The target is a phage tail fiber assembly protein.

Target sequence: MSSKIFYSARNNTFFFESMKPDYEKSGAWPDDLVAVTNDMYEEFTGRPPEGKKRGRDESGFPTWIDVSEPTTEQLIALKEQKKKDLAEIANTEIAWRQDAVDAGMATEAEITVLAEWKKYRVLLMRIDTSTATDIEWPAVPDEQSGKESSAEDVKTTL

Starting minibinder sequence: MSRREKRAALAERLRKLAEESSGDKRRAYELLAEAVERGGLSEHARRIRRALRRLSPGEVEHLMIRVRHAMYKAGFSPADVNAVMKFLSPQ

The predicted pose of the binder on its target:
Amino acid sequence: MSSKIFYSARNNTFFFESMKPDYEKSGAWPDDLVAVTNDMYEEFTGRPPEGKKRGRDESGFPTWIDVSEPTTEQLIALKEQKKKDLAEIANTEIAWRQDAVDAGMATEAEITVLAEWKKYRVLLMRIDTSTATDIEWPAVPDEQSGKESSAEDVKTTL
Amino acid sequence: MSRREKRAALAERLRKLAEESSGDKRRAYELLAEAVERGGLSEHARRIRRALRRLSPGEVEHLMIRVRHAMYKAGFSPADVNAVMKFLSPQ
């Protein structure tokens, strides 16, 4: 009778069946939707209880979860993922520059940067992410890694 | 649809949302509609943030869902929608 409302745990937000065609046109209709009642929609889009935020339960439905600091295990996993991501970048930057060297086509700048990336990758791989404490990440070559992007301006895509 | 046409459609939808709202929520929708038509959200960022600060967390949540909906209805891409959602987020 009423338009159906869905929750996407991946997006942690709600979708309306009446809008499905418009979302599908843009490729934005999620594949992890669960149907929720209007009461659930109103509850979980309202003011959270003290110390809570919206999250998902084991079945992919919305529920209130504690606002808390990351656990030691969560911090370790984040550090492990960061190390993996940085290593993939280093591998890419090394690979094409090494190809240039191997082909006799490398510029002097490419050789210099290649050496910096190789040093970076060695330092990176030596990092022990299993110890929950502060990690000093090596500086990314030619990367201003300490700079914040200014908070992304909403590019005037509008 | 051209970007200009999408912005006009979005502004119209935001004004309809304003008409269905009252108080600070209405004013927030009206400001967003104005911003979309005139210079974009970045040009009005301070005003928009001030208006959103007057809303409760739940009111901001409902506003974001409805703005996202209006943007897809007006034909904006997922990238455009994600950028606006990030702009509106209290985080």
């Amino acid at each position: 009778m009423s338009s159906k409302i869905f929750y996407s745990a991946r997006n942690n937000t709600f979708f309306f069946e009446s809008m499905k065609p418009d979302y599908e046109k843009s490729g934005a209709w999620p594949d992890d939707l669960v149907a929720v009642t209007n009461d659930m929609y109103e509850e979980f889009t309202g003011r959270p209880p003290e110390g809570k935020k919206r999250g998902r339960d084991e079945s992919g439905f919305p529920t209130w979860i504690d606002v808390s600091e990351p656990t030691t295990e969560q911090l370790i996993a984040l550090k492990e993922q960061k190390k993996k991501d940085l290593a993939e970048i280093a591998n890419t930057e090394i690979a094409w520059r090494q190809d240039a060297v191997d082909a006799g086509m490398a510029t002097e700048a490419e050789i210099t940067v290649l050496a910096e990336w190789k040093k970076y990758r060695v330092l990176l791989m030596r990092i022990d992410t299993s110890t929950a404490t502060d990690i000093e990440w090596p500086a990314v070559p030619d990367e201003q890694s300490g700079k914040e992007s200014s908070a992304e301006d909403v590019k005037t895509t509008l | 649809m051209s970007r200009r046409e999408k912005r006009a459609a979005l502004a119209e939808r935001l004004r309809k949302l304003a008409e269905e709202s009252s108080g600070d929520k209405r004013r927030a929708y009206e400001l967003l509609a104005e911003a979309v038509e005139r210079g974009g959200l970045s040009e009005h960022a301070r005003r928009i943030r001030r208006a959103l600060r007057r809303l409760s967390p739940g009111e901001v949540e409902h506003l974001m869902i409805r703005v996202r909906h209006a943007m897809y209805k007006a034909g904006f891409s997922p990238a455009d929608v994600n950028a606006v959602m990030k702009f509106l987020s209290p985080q």

All structures and changes in binding described here are computed predictions, not laboratory measurements.

## Round 1

What happens when the starting binder takes the swaps R3S/Y72E/V84F?

Prediction: The modelled interaction gets much weaker, so the starting design remains the baseline. Binder Y72 lies against target Y23, S26 and A28, while binder R3 and V84 meet the target's tail at T157 and L158. The variant has no reliable pose. A charged glutamate is plausibly a poor substitute for the aromatic ring, though the swaps cannot be judged separately.

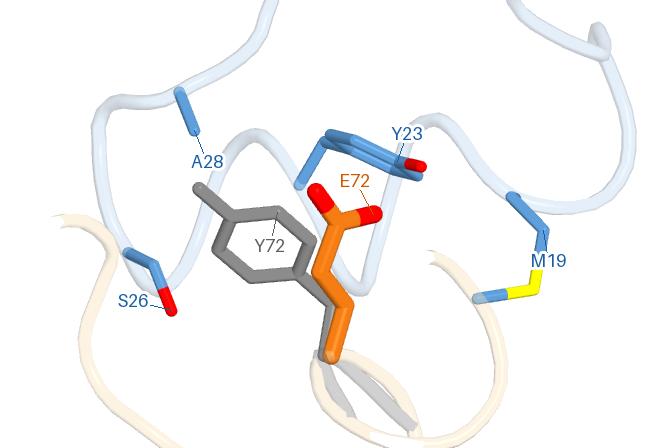
Binder Y72E overlaid on the baseline pose near target Y23, S26 and A28, with the old side chain gray, the new one orange and target residues blue. Throughout, dashed lines are the polar contacts of just the one model drawn; the description keeps to bonds found in a majority of the models.

## Round 2

How does the binder fare with V36T/M71L/P78E?

Prediction: It falls far behind, and the baseline stands. Binder M71 rests on target L158, which binder V36 only grazes, and binder P78 brushes target S26 and A28. These modest contacts do little to explain so large a drop, and the variant cannot be placed with confidence.

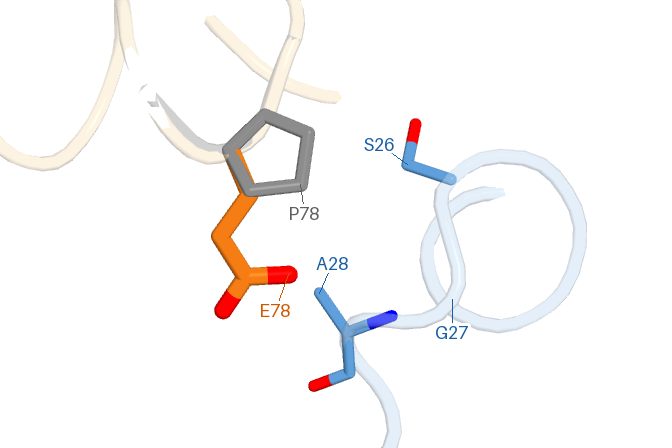
Binder P78E overlaid on the baseline pose near target S26, G27 and A28.

## Round 3

What does R3Q/H69L/K86H do?

Prediction: It is very damaging and is not kept. Binder R3 hydrogen-bonds to the backbone of target T157, binder H69 touches target M19, and binder K86 has no lasting contact. Leucine could suit a methionine neighbor but lacks histidine's polar ring. With the new pose uncertain, the cause stays open.

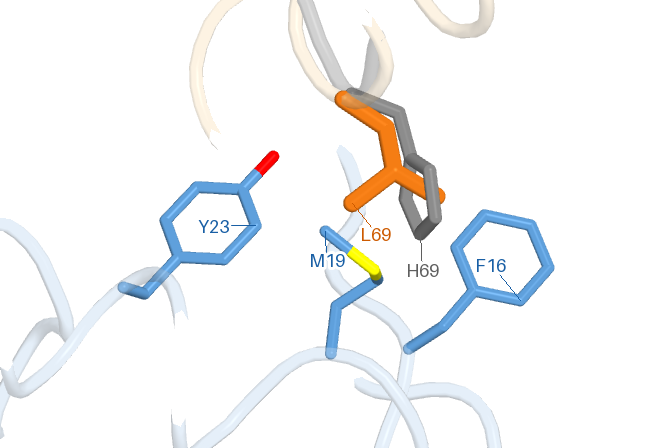
Binder H69L overlaid on the baseline pose near target F16, M19 and Y23.

## Round 4

Where does V36W/G39A/I65L/K73R leave the binder?

Prediction: It comes out behind the baseline and is dropped. On the binder's fourth helix, I65 sits against target F16 and Y41, and K73 forms a salt bridge with target D22. Both swaps preserve chemical class, yet no dependable pose emerges. Side-chain shape may matter, or the swaps at binder 36 and 39, which have little or no target contact, may disturb the fold.

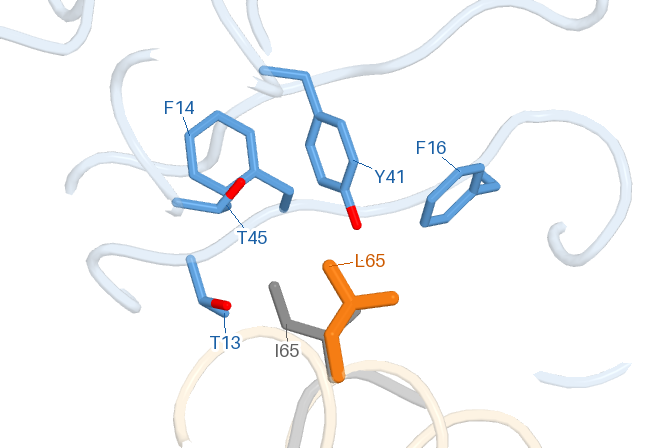
Binder I65L overlaid on the baseline pose near target F14, F16 and Y41.

## Round 5

What is the effect of I65R/K73E/A83S?

Prediction: The modelled interaction weakens sharply, leaving the baseline in place. The variant's position is unresolved, but the old contacts suggest a mismatch. Binder R65 would bring a charge to the aromatic patch of target F16 and Y41, and binder E73 would face the like charge of target D22. Binder A83 only skims target V154.

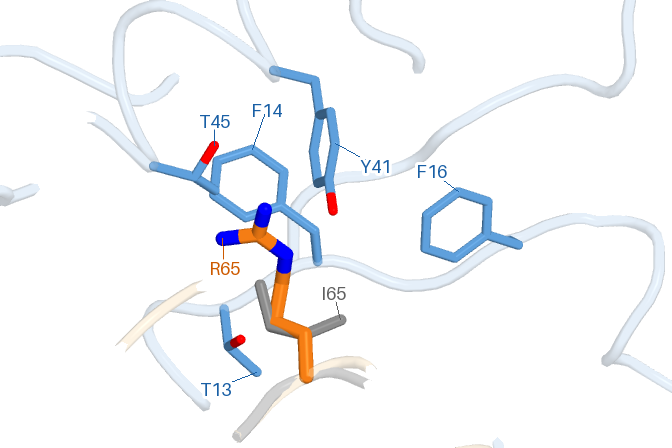
Binder I65R overlaid on the baseline pose near target F14, F16 and Y41.

## Round 6

How does R13E/E43R/H44Y/R66Q compare with the baseline?

Prediction: It comes out ahead and becomes the new baseline. None of the replaced residues holds a steady target contact, and of the new ones only Q66 lightly touches target M19. Elsewhere, binder H69 gains a hydrogen bond to target D22, while binder R3 and L10 let go of the target's tail. The benefit may be indirect, through a better seating of the fourth helix.

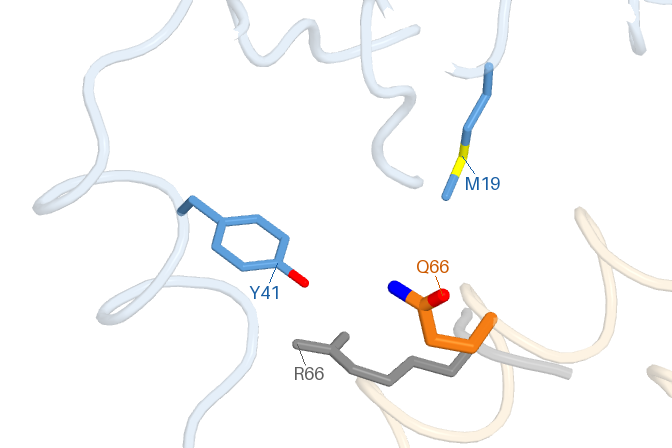
Binder R66Q with target M19 and Y41.

## Round 7

What follows from P57G/H69T/N82F/K86F?

Prediction: The modelled interaction gets weaker, and the swaps are discarded. Glycine loses the contact of binder P57 with target R47. Binder T69 still meets target M19 and Y23, but hydrogen-bonds to Y23 instead of D22, perhaps because of its shorter reach. The pose shifts, binder I65 slips off target Y41, and neither new phenylalanine finds a steady partner.

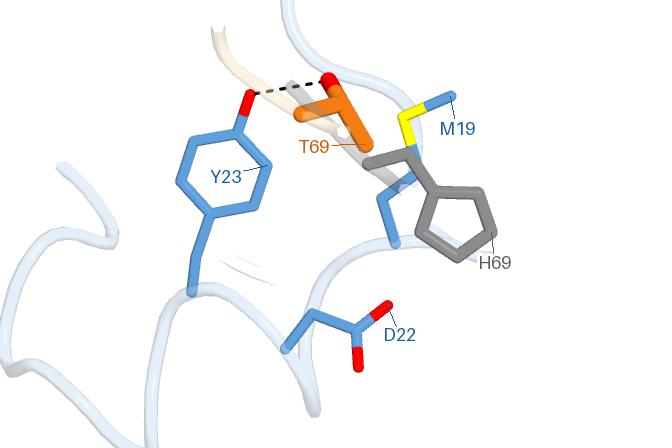
Binder H69T with target M19, D22 and Y23.

## Round 8

How does the design respond to E61R/H69Y/Y72M/K73R?

Prediction: It lands far behind the baseline, which holds. Binder E61 forms a salt bridge with target R54, so an arginine there would probably be repelled. The other swaps replace binder residues covering target M19, D22, Y23, S26 and A28. No trustworthy pose shows what the new side chains do.

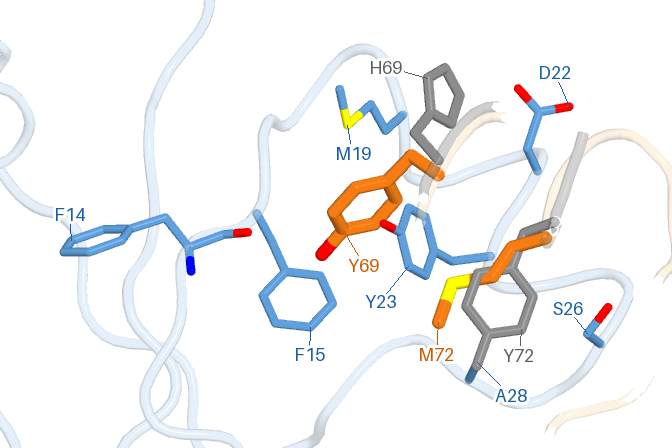
Binder H69Y/Y72M overlaid on the baseline pose near target M19, D22, Y23 and S26.

## Round 9

What comes of R38Q/L55M/S89E?

Prediction: The set is advantageous and joins the baseline. These positions make no lasting target contact before or after. Binder H62 gains packing against target F16, while binder R68 loses its hydrogen bonds to target Y23 and the F14 backbone. The contacts do not clearly explain the gain.

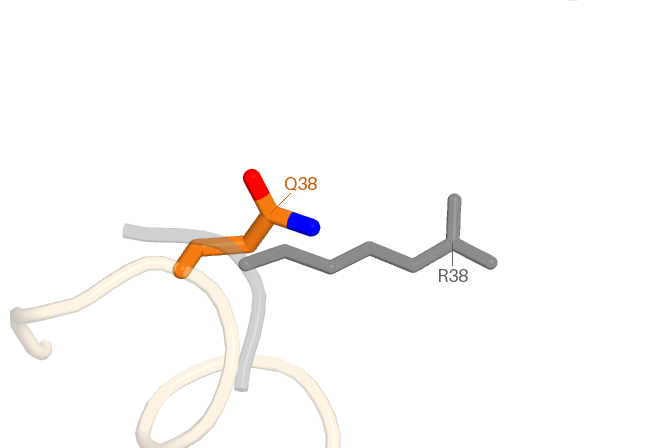
Binder R38Q, with the old binder overlaid on the new pose and no target residue close enough to draw.

## Round 10

What happens with R43S/H62D/I65Q/Y72Q?

Prediction: The modelled interaction becomes much weaker, so the baseline is retained. Binder I65 nestles among target F14, F16, M19 and Y41, with binder H62 also on F16 and binder Y72 against target Y23. Binder R43 has no steady contact. The variant finds no convincing pose, probably because polar and charged replacements cover this largely nonpolar surface poorly.

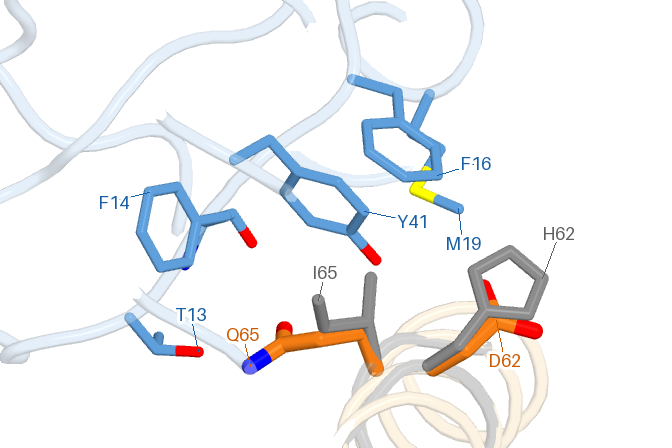
Binder H62D/I65Q overlaid on the baseline pose near target F14, F16, M19 and Y41.

## Round 11

How does R46Y/A51V/A74S/P90S turn out?

Prediction: It is damaging and is not carried forward. Neither the old nor the new residues engage the target consistently, yet the pose shifts. A change in the binder's own packing is possible, but the contacts offer no direct explanation.

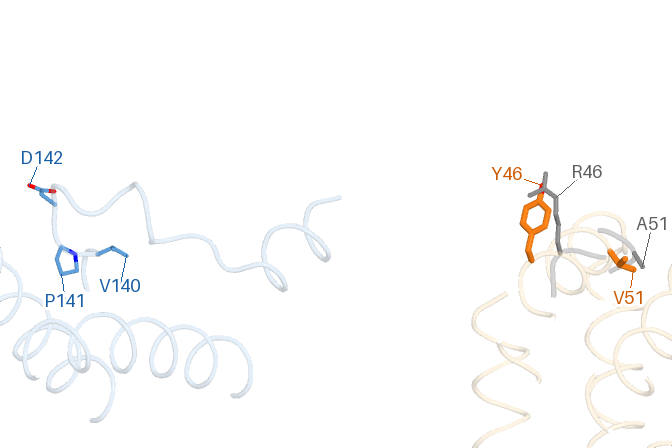
Binder R46Y/A51V with target V140, P141 and D142.

## Round 12

What does the binder make of I65T/R68Y/H69R/K73Y?

Prediction: The variant trails by a wide margin, and the baseline stays. Binder I65 fills the hydrophobic patch, R68 leans on target Y23, and binder H69 and K73 both meet target D22. The smaller, polar threonine may underfill the patch while the other swaps upset the fit beside it, but the new pose is too uncertain to tell.

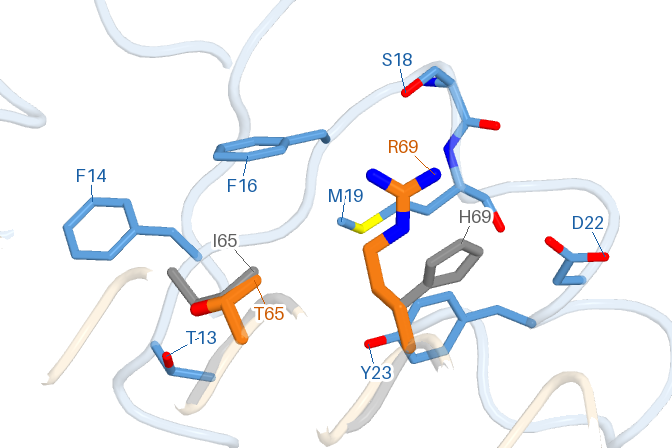
Binder I65T/H69R overlaid on the baseline pose near target F16, M19, D22 and Y23.

## Round 13

Where does G58N/H62V/Y72F place the design?

Prediction: It comes out behind and is set aside. Binder G58 makes a backbone hydrogen bond with target T45, and N58 bonds to both that residue's backbone and its side chain. However, binder V62 loses target F16 and only grazes Y41, while binder F72 keeps target Y23 and A28 but loses S26. The lost packing may outweigh the added hydrogen bonding.

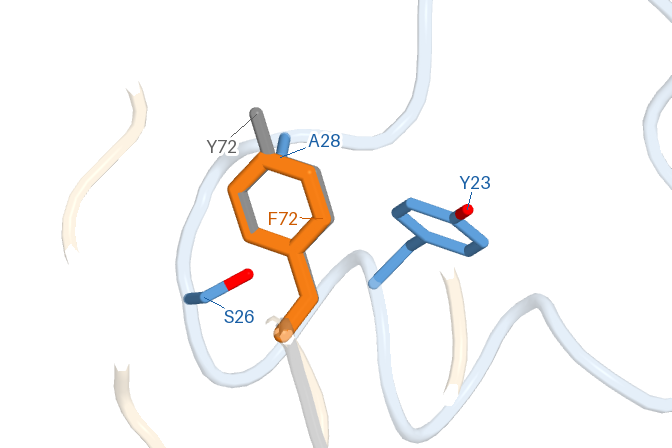
Binder Y72F near target Y23, S26 and A28, with the old binder overlaid on the new pose.

## Round 14

What is the result of P57Q/H69Y/Y72Q?

Prediction: The swaps are severely damaging, and the baseline is unchanged. Binder P57 touches target R47, binder H69 hydrogen-bonds to target D22, and binder Y72 covers target Y23, S26 and A28. The variant cannot be placed reliably. Tyrosine may be too bulky at 69, and glutamine at 72 offers no ring for packing.

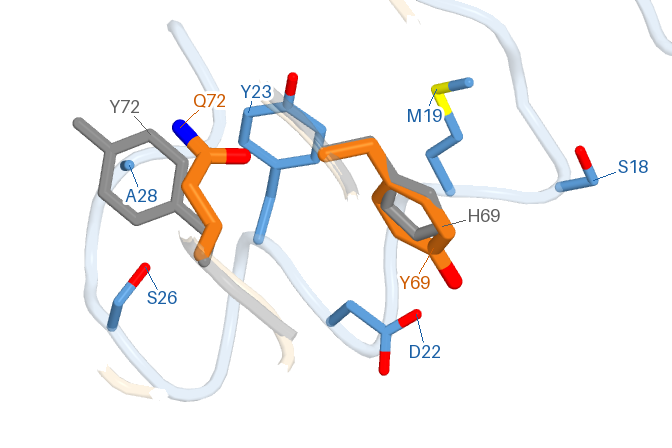
Binder H69Y/Y72Q overlaid on the baseline pose near target D22, Y23, S26 and A28.

## Round 15

How does R43K/P57I/I65P/R68P affect the interaction?

Prediction: It gets far weaker in the model, so none of the swaps is kept. Binder I65 and R68 lie within the fourth helix, facing the target's hydrophobic patch and Y23. Proline cannot donate a helical backbone hydrogen bond, so it probably distorts the helix as well as removing those side chains. No clear pose remains.

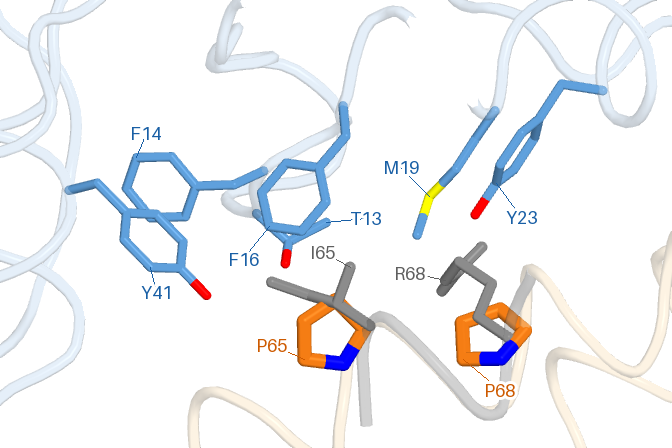
Binder I65P/R68P overlaid on the baseline pose near target F14, F16, Y23 and Y41.

## Round 16

What does S56R/P57R/M64H/A83S bring?

Prediction: The modelled interaction gets stronger, making this the new baseline. Where binder P57 touches target R47, R57 lies against target G46 and P48, despite the like charge of target R54 nearby. The other swapped positions have no steady contact. Hydrogen bonds from binder G58 to target T45 and from binder E61 to target T13 disappear. Arginine's long chain may fit this target loop well, but no single swap can take the credit.

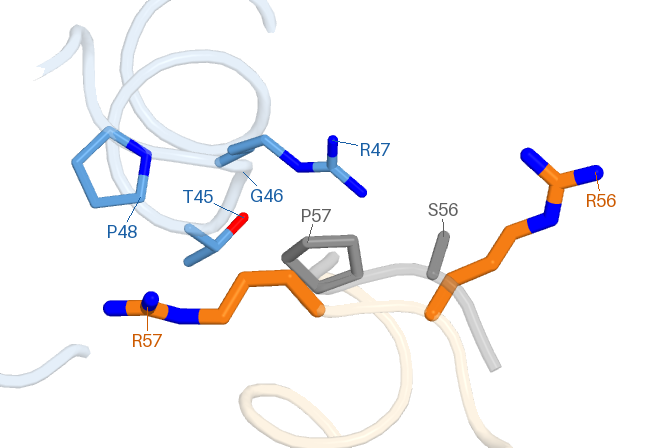
Binder S56R/P57R with target T45, G46, R47 and P48.

## Round 17

How does I65R/Q66S/H69N/Y72Q fare?

Prediction: It finishes far behind, and the baseline carries on. Binder Q66 only brushes the target, but binder I65, H69 and Y72 pack along it, with H69 hydrogen-bonding to target D22. The new arrangement is uncertain. A charge in the hydrophobic patch and the loss of both rings are likely causes.

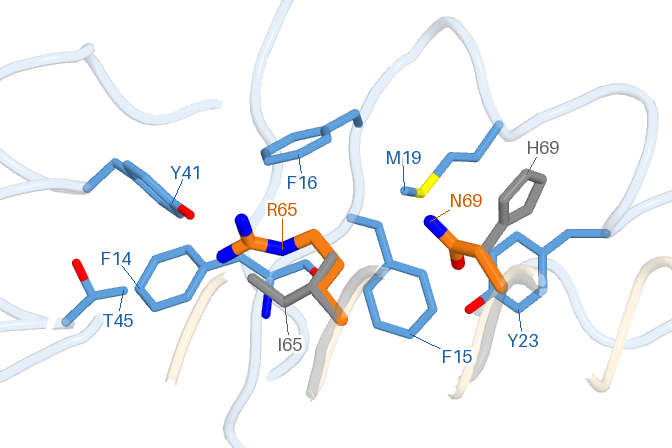
Binder I65R/H69N overlaid on the baseline pose near target F16, M19, Y23 and Y41.

## Round 18

What changes with I65V/Y72L/K73L?

Prediction: The modelled interaction is much weaker, and the baseline is kept. Valine would offer less bulk to target F14, F16, M19 and Y41, binder L72 would have no ring to lay against target Y23, and binder L73 no charge to complement target D22. There is no dependable pose to confirm this, but hydrophobic character alone seems insufficient.

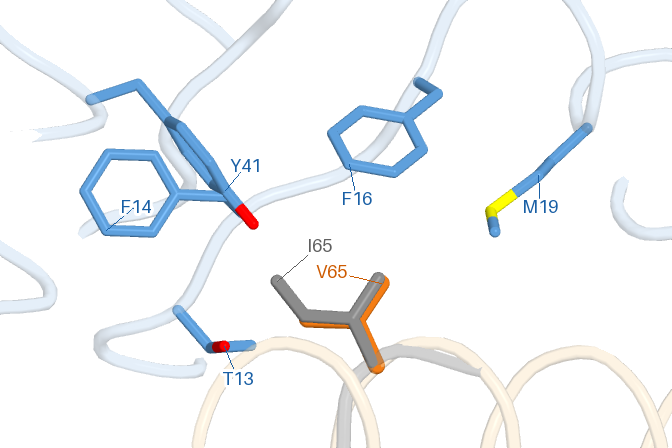
Binder I65V overlaid on the baseline pose near target F14, F16, M19 and Y41.

## The resulting design

The overall best is the round 16 design, which combines the swaps of rounds 6, 9 and 16. It comes out far ahead of the start in the prediction, with a confidently modelled interface.

Final sequence: MSRREKRAALAEELRKLAEESSGDKRRAYELLAEAVEQGGLSRYARRIRRALRRMRRGEVEHLHIQVRHAMYKAGFSPADVNSVMKFLEPQ

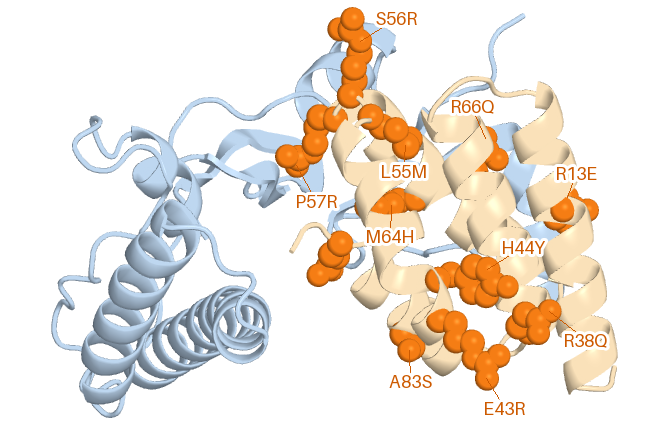
The whole final complex, with the target pale blue, the binder pale orange and side chains that differ from the start as orange spheres.

## What does this target want from a binder?

The predictions favor an interface carried by the binder's fourth helix, with no apparent need for the early contacts to the target's tail. At its center they favor hydrophobic I65 against target F14, F16, M19 and Y41, with the ring of binder H62 also on F16. Further along, they favor a hydrogen-bonding ring, H69, at target M19, D22 and Y23, and an aromatic Y72 across target Y23, S26 and A28.

Around this core, the favored design uses long, charged side chains. Binder E61 pairs with target R54, binder K73 lies beside target D22, binder R68 rests on target F15 and Y23, and binder R57 reaches target G46 and P48.

The predictions disfavor polar or charged residues at binder 65, loss of the ring at 72, charge reversal at 61 or 73, and proline in mid-helix. Every variant altering 65, 69, 72 or 73 falls behind, even with conservative swaps, although none of these changes is tested alone. The predicted gains all come from keeping that core and varying positions at its edge or away from the target.